# A nanobody against a DUF2249 protein

An arginine on a helix marks this site on a DUF2249 domain-containing protein from Burkholderiales, bordering a nonpolar patch of leucines, methionine and phenylalanine. All structures and effects described here are computed predictions, not measurements.

Target sequence: MKPLACETTLALCGLEPPEPMERVLAALRTLAHDAYLRMVIDREPVPLFALLSRGGFEYEVRGPASGRYEIDIWRHG

Starting nanobody: QVQLVESGGGSVQAGGSLRLSCAASGYTFSTYAMGWFRQAPGKEREGVAALTRYGGSTYYADSVKGRFTVSLDNAKNTVYLQMNSLKPEDTALYYCAARLRIGELNLDPEDYDYWGQGTQVTVSA

In silico complex, binder last:
């Protein structure tokens, strides 16, 4: 079940690979069990989804809207 | 499925160097970290070195710090272990391993999900 609290939001638009991936994975390493992480990015990060699903996380994708995706990520609980 | 194949093992005199390779294939984009482990006859498997696929964080066993370097070529899905200043106590079967779970990097074999068959390293005095 998705937590109610957002721990932080990562602004990743305009960044070149692999930097968005590196930032998301670094934040997820220490993500609190009662919070979710939000990332905002200007392309669909398809490679990330497999890492999340196999890596112990769930996610919810919104967009594209005006060229942006919002993705909420939390620990599989 | 992820398949891991080690190569580069062999015999070398103490003080020498070897470079191990581990080629990964299959569903490799889902792996969070890669590690090297080793097992000498009659001993438990022990962690040697690990790194995250993204961000380049590394973790080394104290016994190999300053002598061994782990690296990754993501384009080739290949992890390397450069072993310098080899000692007879480095003699072991060396395994490559892959870890799916995102978290703090470690050398605990139980955190690694896929394993290669190993490559033998023998260091003579």
């Amino acid at each position: 079940m998705k937590p109610l609290a957002c721990e932080t939001t990562l602004a990743l638009c305009g960044l070149e690979p692999p930097e968005p991936m590196e930032r998301v994975l670094a934040a997820l390493r220490t993500l609190a069990h009662d919070a979710y992480l939000r990332m905002v990015i200007d392309r669909e990060p398809v490679p990330l989804f497999a890492l999340l699903s196999r890596g112990g996380f769930e996610y919810e994708v919104r967009g594209p809207a005006s060229g942006r995706y919002e993705i909420d990520i939390w620990r599989h609980g | 499925q992820v398949q891991l194949v080690e190569s580069g093992g062999g015999s070398v005199q103490a003080g020498g160097s070897l470079r191990l390779s581990c080629a990964a294939s299959g569903y490799t984009f889902s792996t969070y970290a890669m590690g090297w482990f080793r097992q000498a006859p009659g001993k438990e498997r022990e962690g040697v070195a690990a790194l995250t696929r993204y961000g380049g964080s590394t973790y080394y066993a104290d016994s190999v710090k300053g002598r061994f370097t782990v690296s990754l070529d993501n384009a080739k899905n290949t992890v390397y272990l450069q072993m310098n200043s080899l000692k007879p106590e480095d003699t072991a079967l060396y395994y490559c391993a892959a870890r799916l779970r995102i978290g703090e990097l470690n050398l605990d074999p139980e955190d690694y999900d896929y394993w290669g068959q190993g490559t033998q390293v023998t260091v003579s005095a």

Numbering runs sequentially along each chain, not by an antibody scheme. At the start, CDR1 sets Ser30 against target Ala50 and Arg54, and Tyr32 against target Leu25. Tyr54 in CDR2 covers target Met21, Leu25 and Leu51. In CDR3, Leu100 meets target Arg54 and Glu104 meets target Arg29, while Ile102 nestles among target Leu25, Leu28, Gly55 and Phe57, sharing a backbone hydrogen bond with that glycine.

## CDR1, CDR2 and the helical face

Round 1. What do Y54M and G55K do in CDR2?

Result: Predicted affinity decreases sharply. A flexible chain replaces the ring on the nonpolar patch, and lysine replaces a glycine grazing target Glu22. No reliable pose emerges, so lost packing or crowding is only a possible cause.

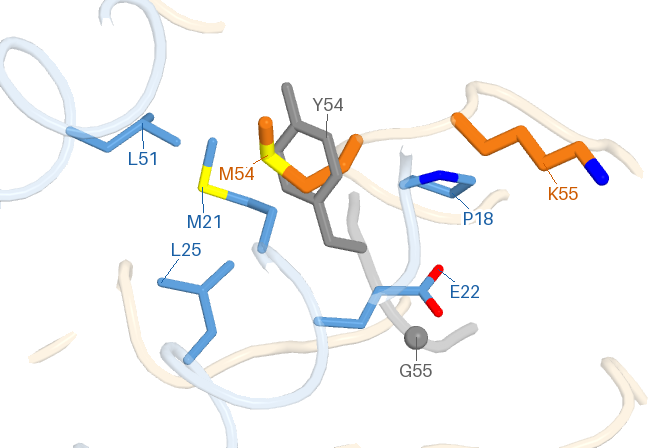
Y54M and G55K near target Met21, Glu22, Leu25 and Leu51, with old side chains gray, new ones orange and target residues blue. The close-ups each come from a single predicted structure, whose polar contacts are dashed; the discussion ignores those that don't recur across predictions.

Round 2. How do Y27G, F29S and T31I in CDR1 fare with Y54F?

Result: They are expected to enhance affinity, and this becomes the parent sequence. Phe54 keeps tyrosine's three nonpolar partners, suggesting the hydroxyl is dispensable. Binder position 27 makes no steady contact and positions 29 and 31 remain marginal, but Ser30 gains a hydrogen bond to the backbone of target Ala50. No single swap can take the credit.

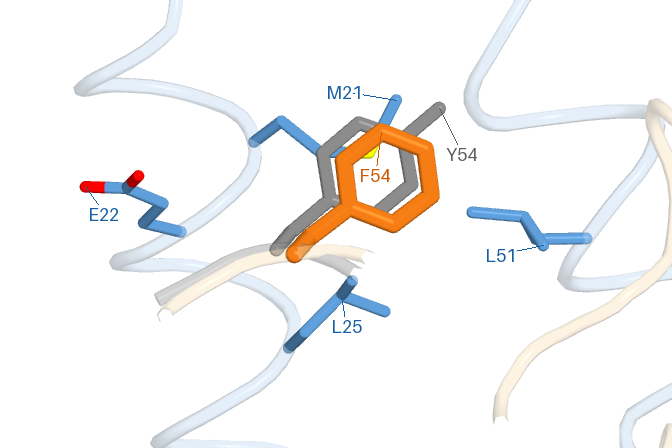
Y54F beside target Met21, Leu25 and Leu51.

## CDR3 and its neighbouring loops

Round 3. What follows from S30V and Y32K in CDR1 with L100D and R101Y in CDR3?

Result: The set is predicted to be severely damaging, and its placement is uncertain. Valine lacks Ser30's hydrogen-bonding hydroxyl, and aspartate removes Leu100's nonpolar surface from target Arg54. Either may matter, whereas Tyr32 and Arg101 make only light contact in the parent sequence.

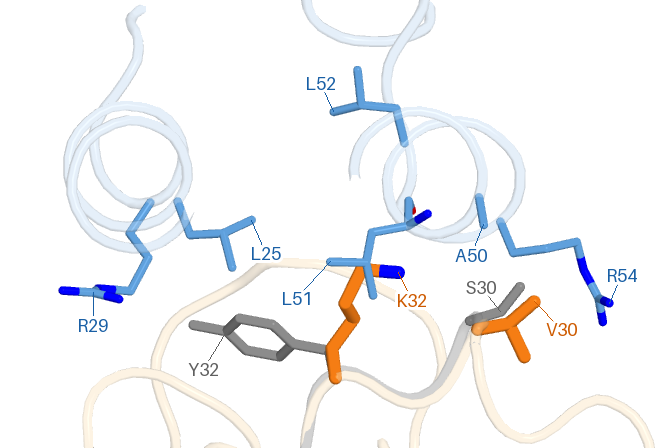
Y32K and S30V overlaid on the earlier pose, near target Leu25, Ala50 and Arg54.

Round 4. What if CDR3 takes R101D, I102W, G103F and N106P?

Result: The variant greatly underperforms in silico and has no dependable pose. Tryptophan may be too bulky for Ile102's niche. Losing Gly103, near target Arg29, and adding proline away from the interface could also reshape the loop.

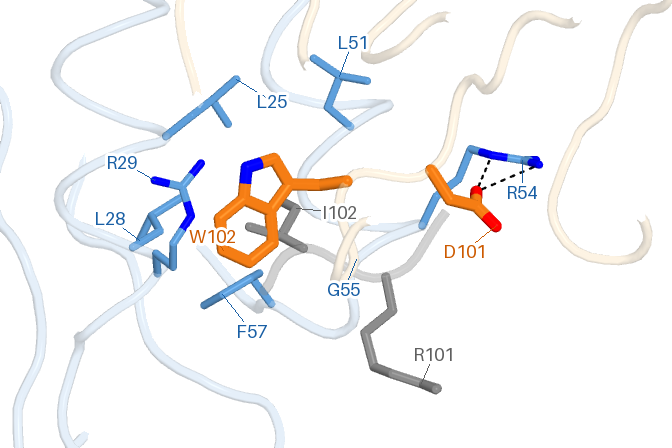
I102W and R101D near target Leu28, Arg54 and Phe57.

Round 5. How does S29N do with L100D?

Result: The pair is expected to hurt badly, leaving the binding arrangement unresolved. Ser29 only brushes the target while Leu100 lies against target Arg54, making aspartate the likelier cause. An opposite charge need not compensate for packing against an arginine.

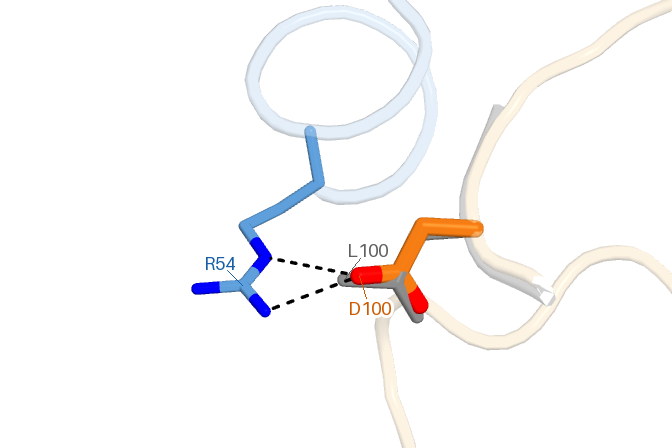
L100D beside target Arg54.

Round 6. What about S30V with I102W?

Result: Predicted affinity drops steeply. Ser30 loses the hydroxyl available to target Ala50, and a double ring replaces the compact side chain between target Leu28 and Phe57. Without a trustworthy pose, both remain plausible causes.

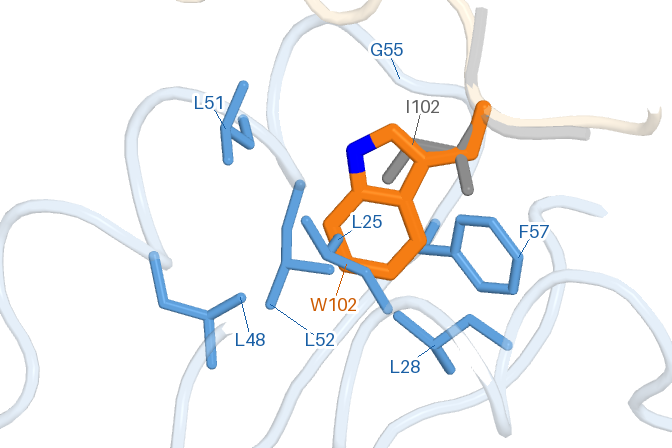
I102W overlaid on the earlier pose, among target Leu25, Leu28 and Phe57.

Round 7. How does CDR3 respond to L100Q, R101T, I102L and G103Q?

Result: They are expected to reduce affinity greatly, and no clear pose forms. Glutamine makes the partner of target Arg54 polar, while leucine keeps Ile102's size but moves its branch. Shape may matter, though the two peripheral swaps cloud that inference.

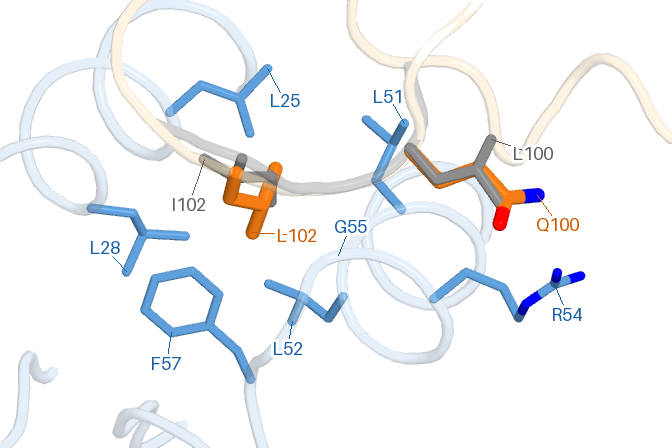
I102L and L100Q overlaid on the earlier pose, near target Leu28, Arg54 and Phe57.

Round 8. What comes of F54R and R101D?

Result: They are predicted to be highly damaging, with no settled pose. Arginine brings charge where Phe54 covers target Met21, Leu25 and Leu51, probably a poor match. The charge reversal at binder position 101, which skims target Arg54, may contribute.

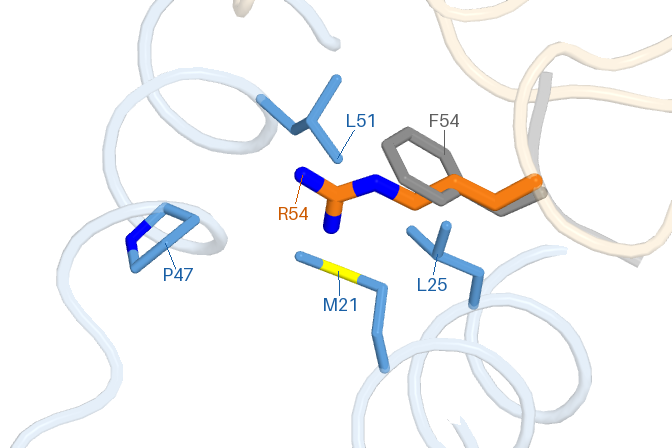
F54R overlaid on the earlier pose, near target Met21, Leu25 and Leu51.

Round 9. What do L100H and Y114D do in CDR3?

Result: Predicted affinity increases, and both swaps join the parent sequence. His100 preserves leucine's packing against target Arg54 and adds a hydrogen bond to it, as a ring with an acceptor nitrogen can. Tyr114's hydrogen bond to that arginine disappears, as does Ser30's to target Ala50, and Asp114 makes no steady contact. Histidine plausibly helps, but neither swap is tested alone.

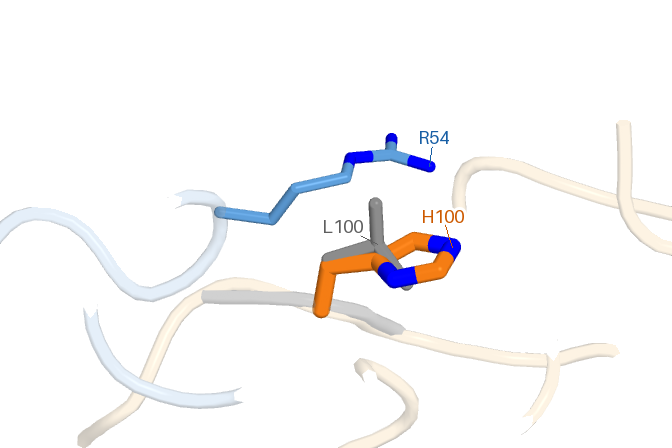
L100H beside target Arg54.

## The nonpolar patch and its rim

Round 10. How do I31D in CDR1 and G55H in CDR2 fare?

Result: The pair underperforms heavily in silico and cannot be placed reliably. Ile31 merely grazes target Leu51, and binder Gly55 grazes target Glu22, so the contacts explain little. Charge beside a leucine, or bulk in a tight turn, might interfere.

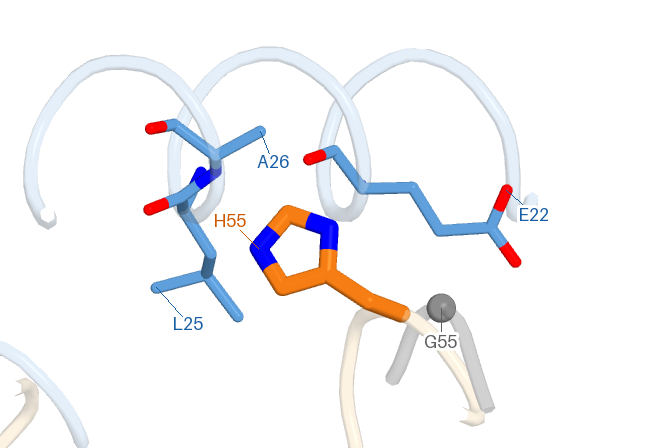
G55H overlaid on the earlier pose, near target Glu22, Leu25 and Ala26.

Round 11. What happens with F54Y, G55S, R101D and I102L?

Result: A large loss of affinity is predicted, with no convincing pose. Tyrosine already fits the patch in the starting design, so suspicion falls more on the lost glycine, the reversed charge or the altered branching beside target Leu28.

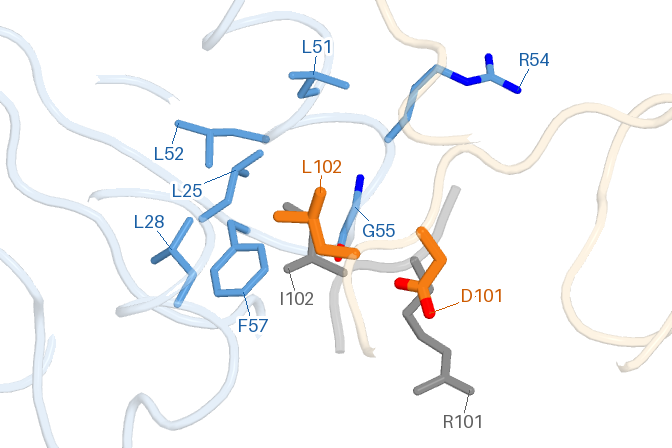
I102L and R101D near target Leu28, Arg54 and Phe57.

Round 12. What if CDR3 carries I102P and D113E?

Result: This is expected to hurt severely, and the pose is undetermined. Proline restricts the backbone and lacks an amide hydrogen, which could disrupt Ile102's bond with target Gly55. D113E conserves charge at a faint contact with target Arg54 and seems milder.

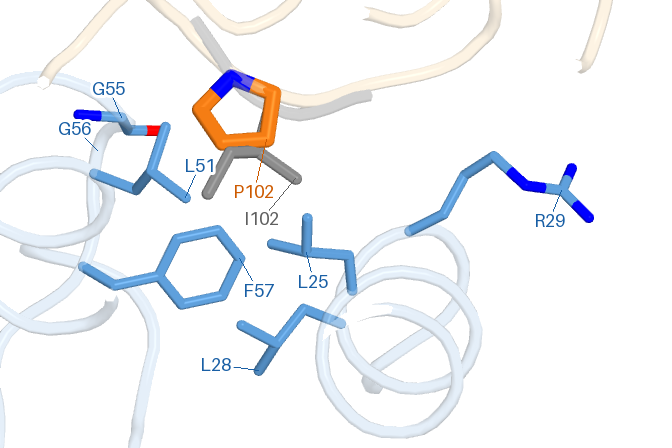
I102P overlaid on the earlier pose, near target Leu28, Gly55 and Phe57.

Round 13. How does R53Y in CDR2 combine with I102V?

Result: Predicted affinity decreases markedly, and no firm pose remains. Valine is one carbon smaller than isoleucine and may underfill the niche. Arg53 has only glancing contact with target Leu51, but replacing it could disturb CDR2.

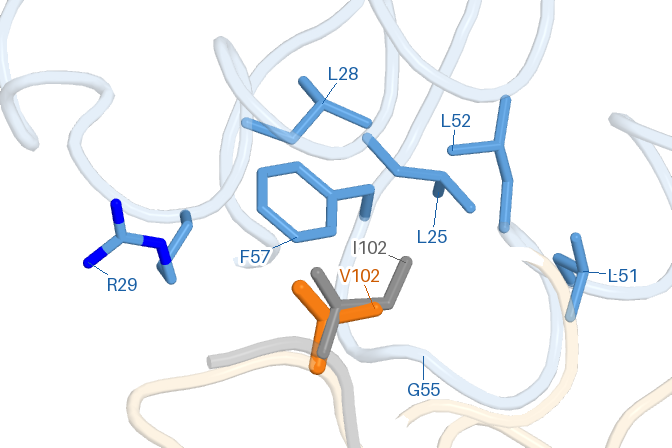
I102V overlaid on the earlier pose, among target Leu25, Leu28 and Phe57.

Round 14. What is the effect of F54W with G103F?

Result: The pair is predicted to be very damaging. Trp54 retains phenylalanine's partners and reaches target Pro18, while Phe103 only skims target Arg29. Ser30 and Tyr32 gain packing, but Ile102 loses its hold on target Leu25. The added bulk may shift the binder, so extra contacts need not mean a better fit.

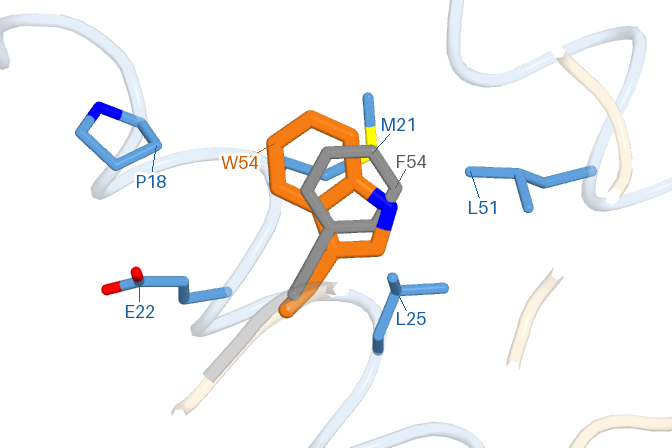
F54W near target Pro18, Met21, Leu25 and Leu51.

Round 15. Where do S30A, I31Y, R101E and G103A lead?

Result: They are expected to reduce affinity. Ala30 still rests on target Arg54, and the other swapped positions stay peripheral. Tyr32 and Ile102 even gain packing, on target Leu25 and Leu52 respectively, so the contacts do not explain the decline.

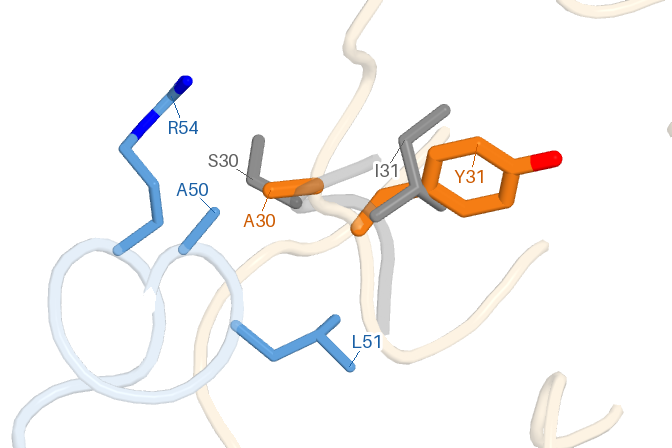
S30A and I31Y near target Ala50, Leu51 and Arg54.

Round 16. What about S29F, I31V, F54N and I102D?

Result: The variant falls far behind the parent sequence in silico and lacks a credible pose. The CDR1 swaps alter light contacts, but asparagine and aspartate replace the main side chains covering the nonpolar patch, where burying polar groups is probably costly.

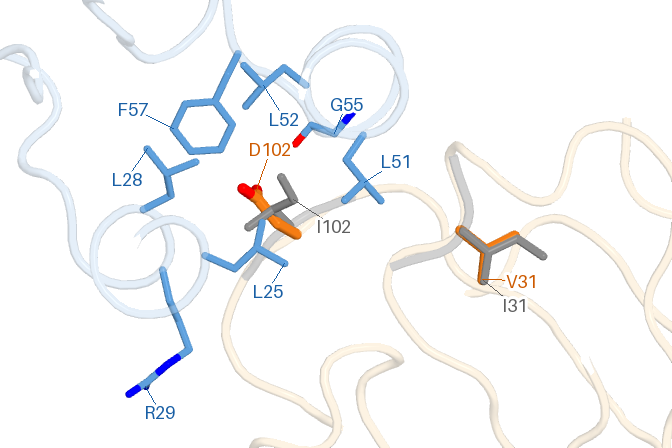
I102D and I31V overlaid on the earlier pose, near target Leu28, Leu51 and Phe57.

## The whole interface

The best design comes from round 9 and carries Y27G, F29S, T31I, Y54F, L100H and Y114D. It far outperforms the start in silico, and its interface is predicted with moderate confidence.

Final sequence: QVQLVESGGGSVQAGGSLRLSCAASGGTSSIYAMGWFRQAPGKEREGVAALTRFGGSTYYADSVKGRFTVSLDNAKNTVYLQMNSLKPEDTALYYCAARHRIGELNLDPEDYDDWGQGTQVTVSA

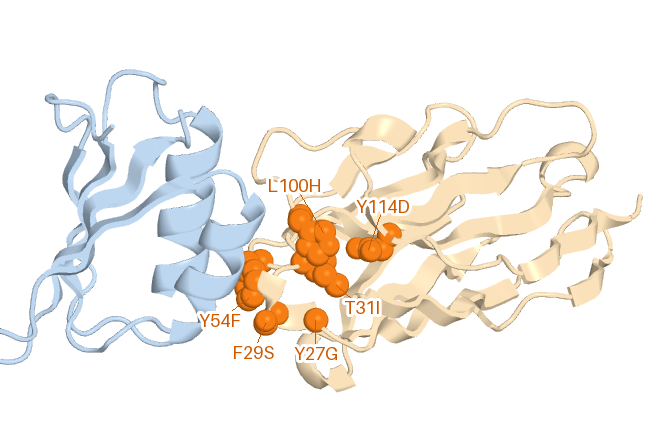
The final complex, target pale blue and binder pale orange, with side chains that differ from the start as orange spheres.

The predictions favor covering the nonpolar patch with two binder residues: an aromatic Phe54 over target Met21, Leu25 and Leu51, and a branched Ile102 against target Leu25, Leu28 and Phe57, its backbone bonded to target Gly55. Beside target Arg54, they favor a small Ser30 and a His100 that both packs and hydrogen-bonds.

They disfavor variants with charged or strongly polar side chains on the patch, aspartate at binder position 100, or replacements for binder Gly55, Arg101, Ile102 or Gly103. Because every round combines swaps, these cautions are firmer for the combinations than for any one position.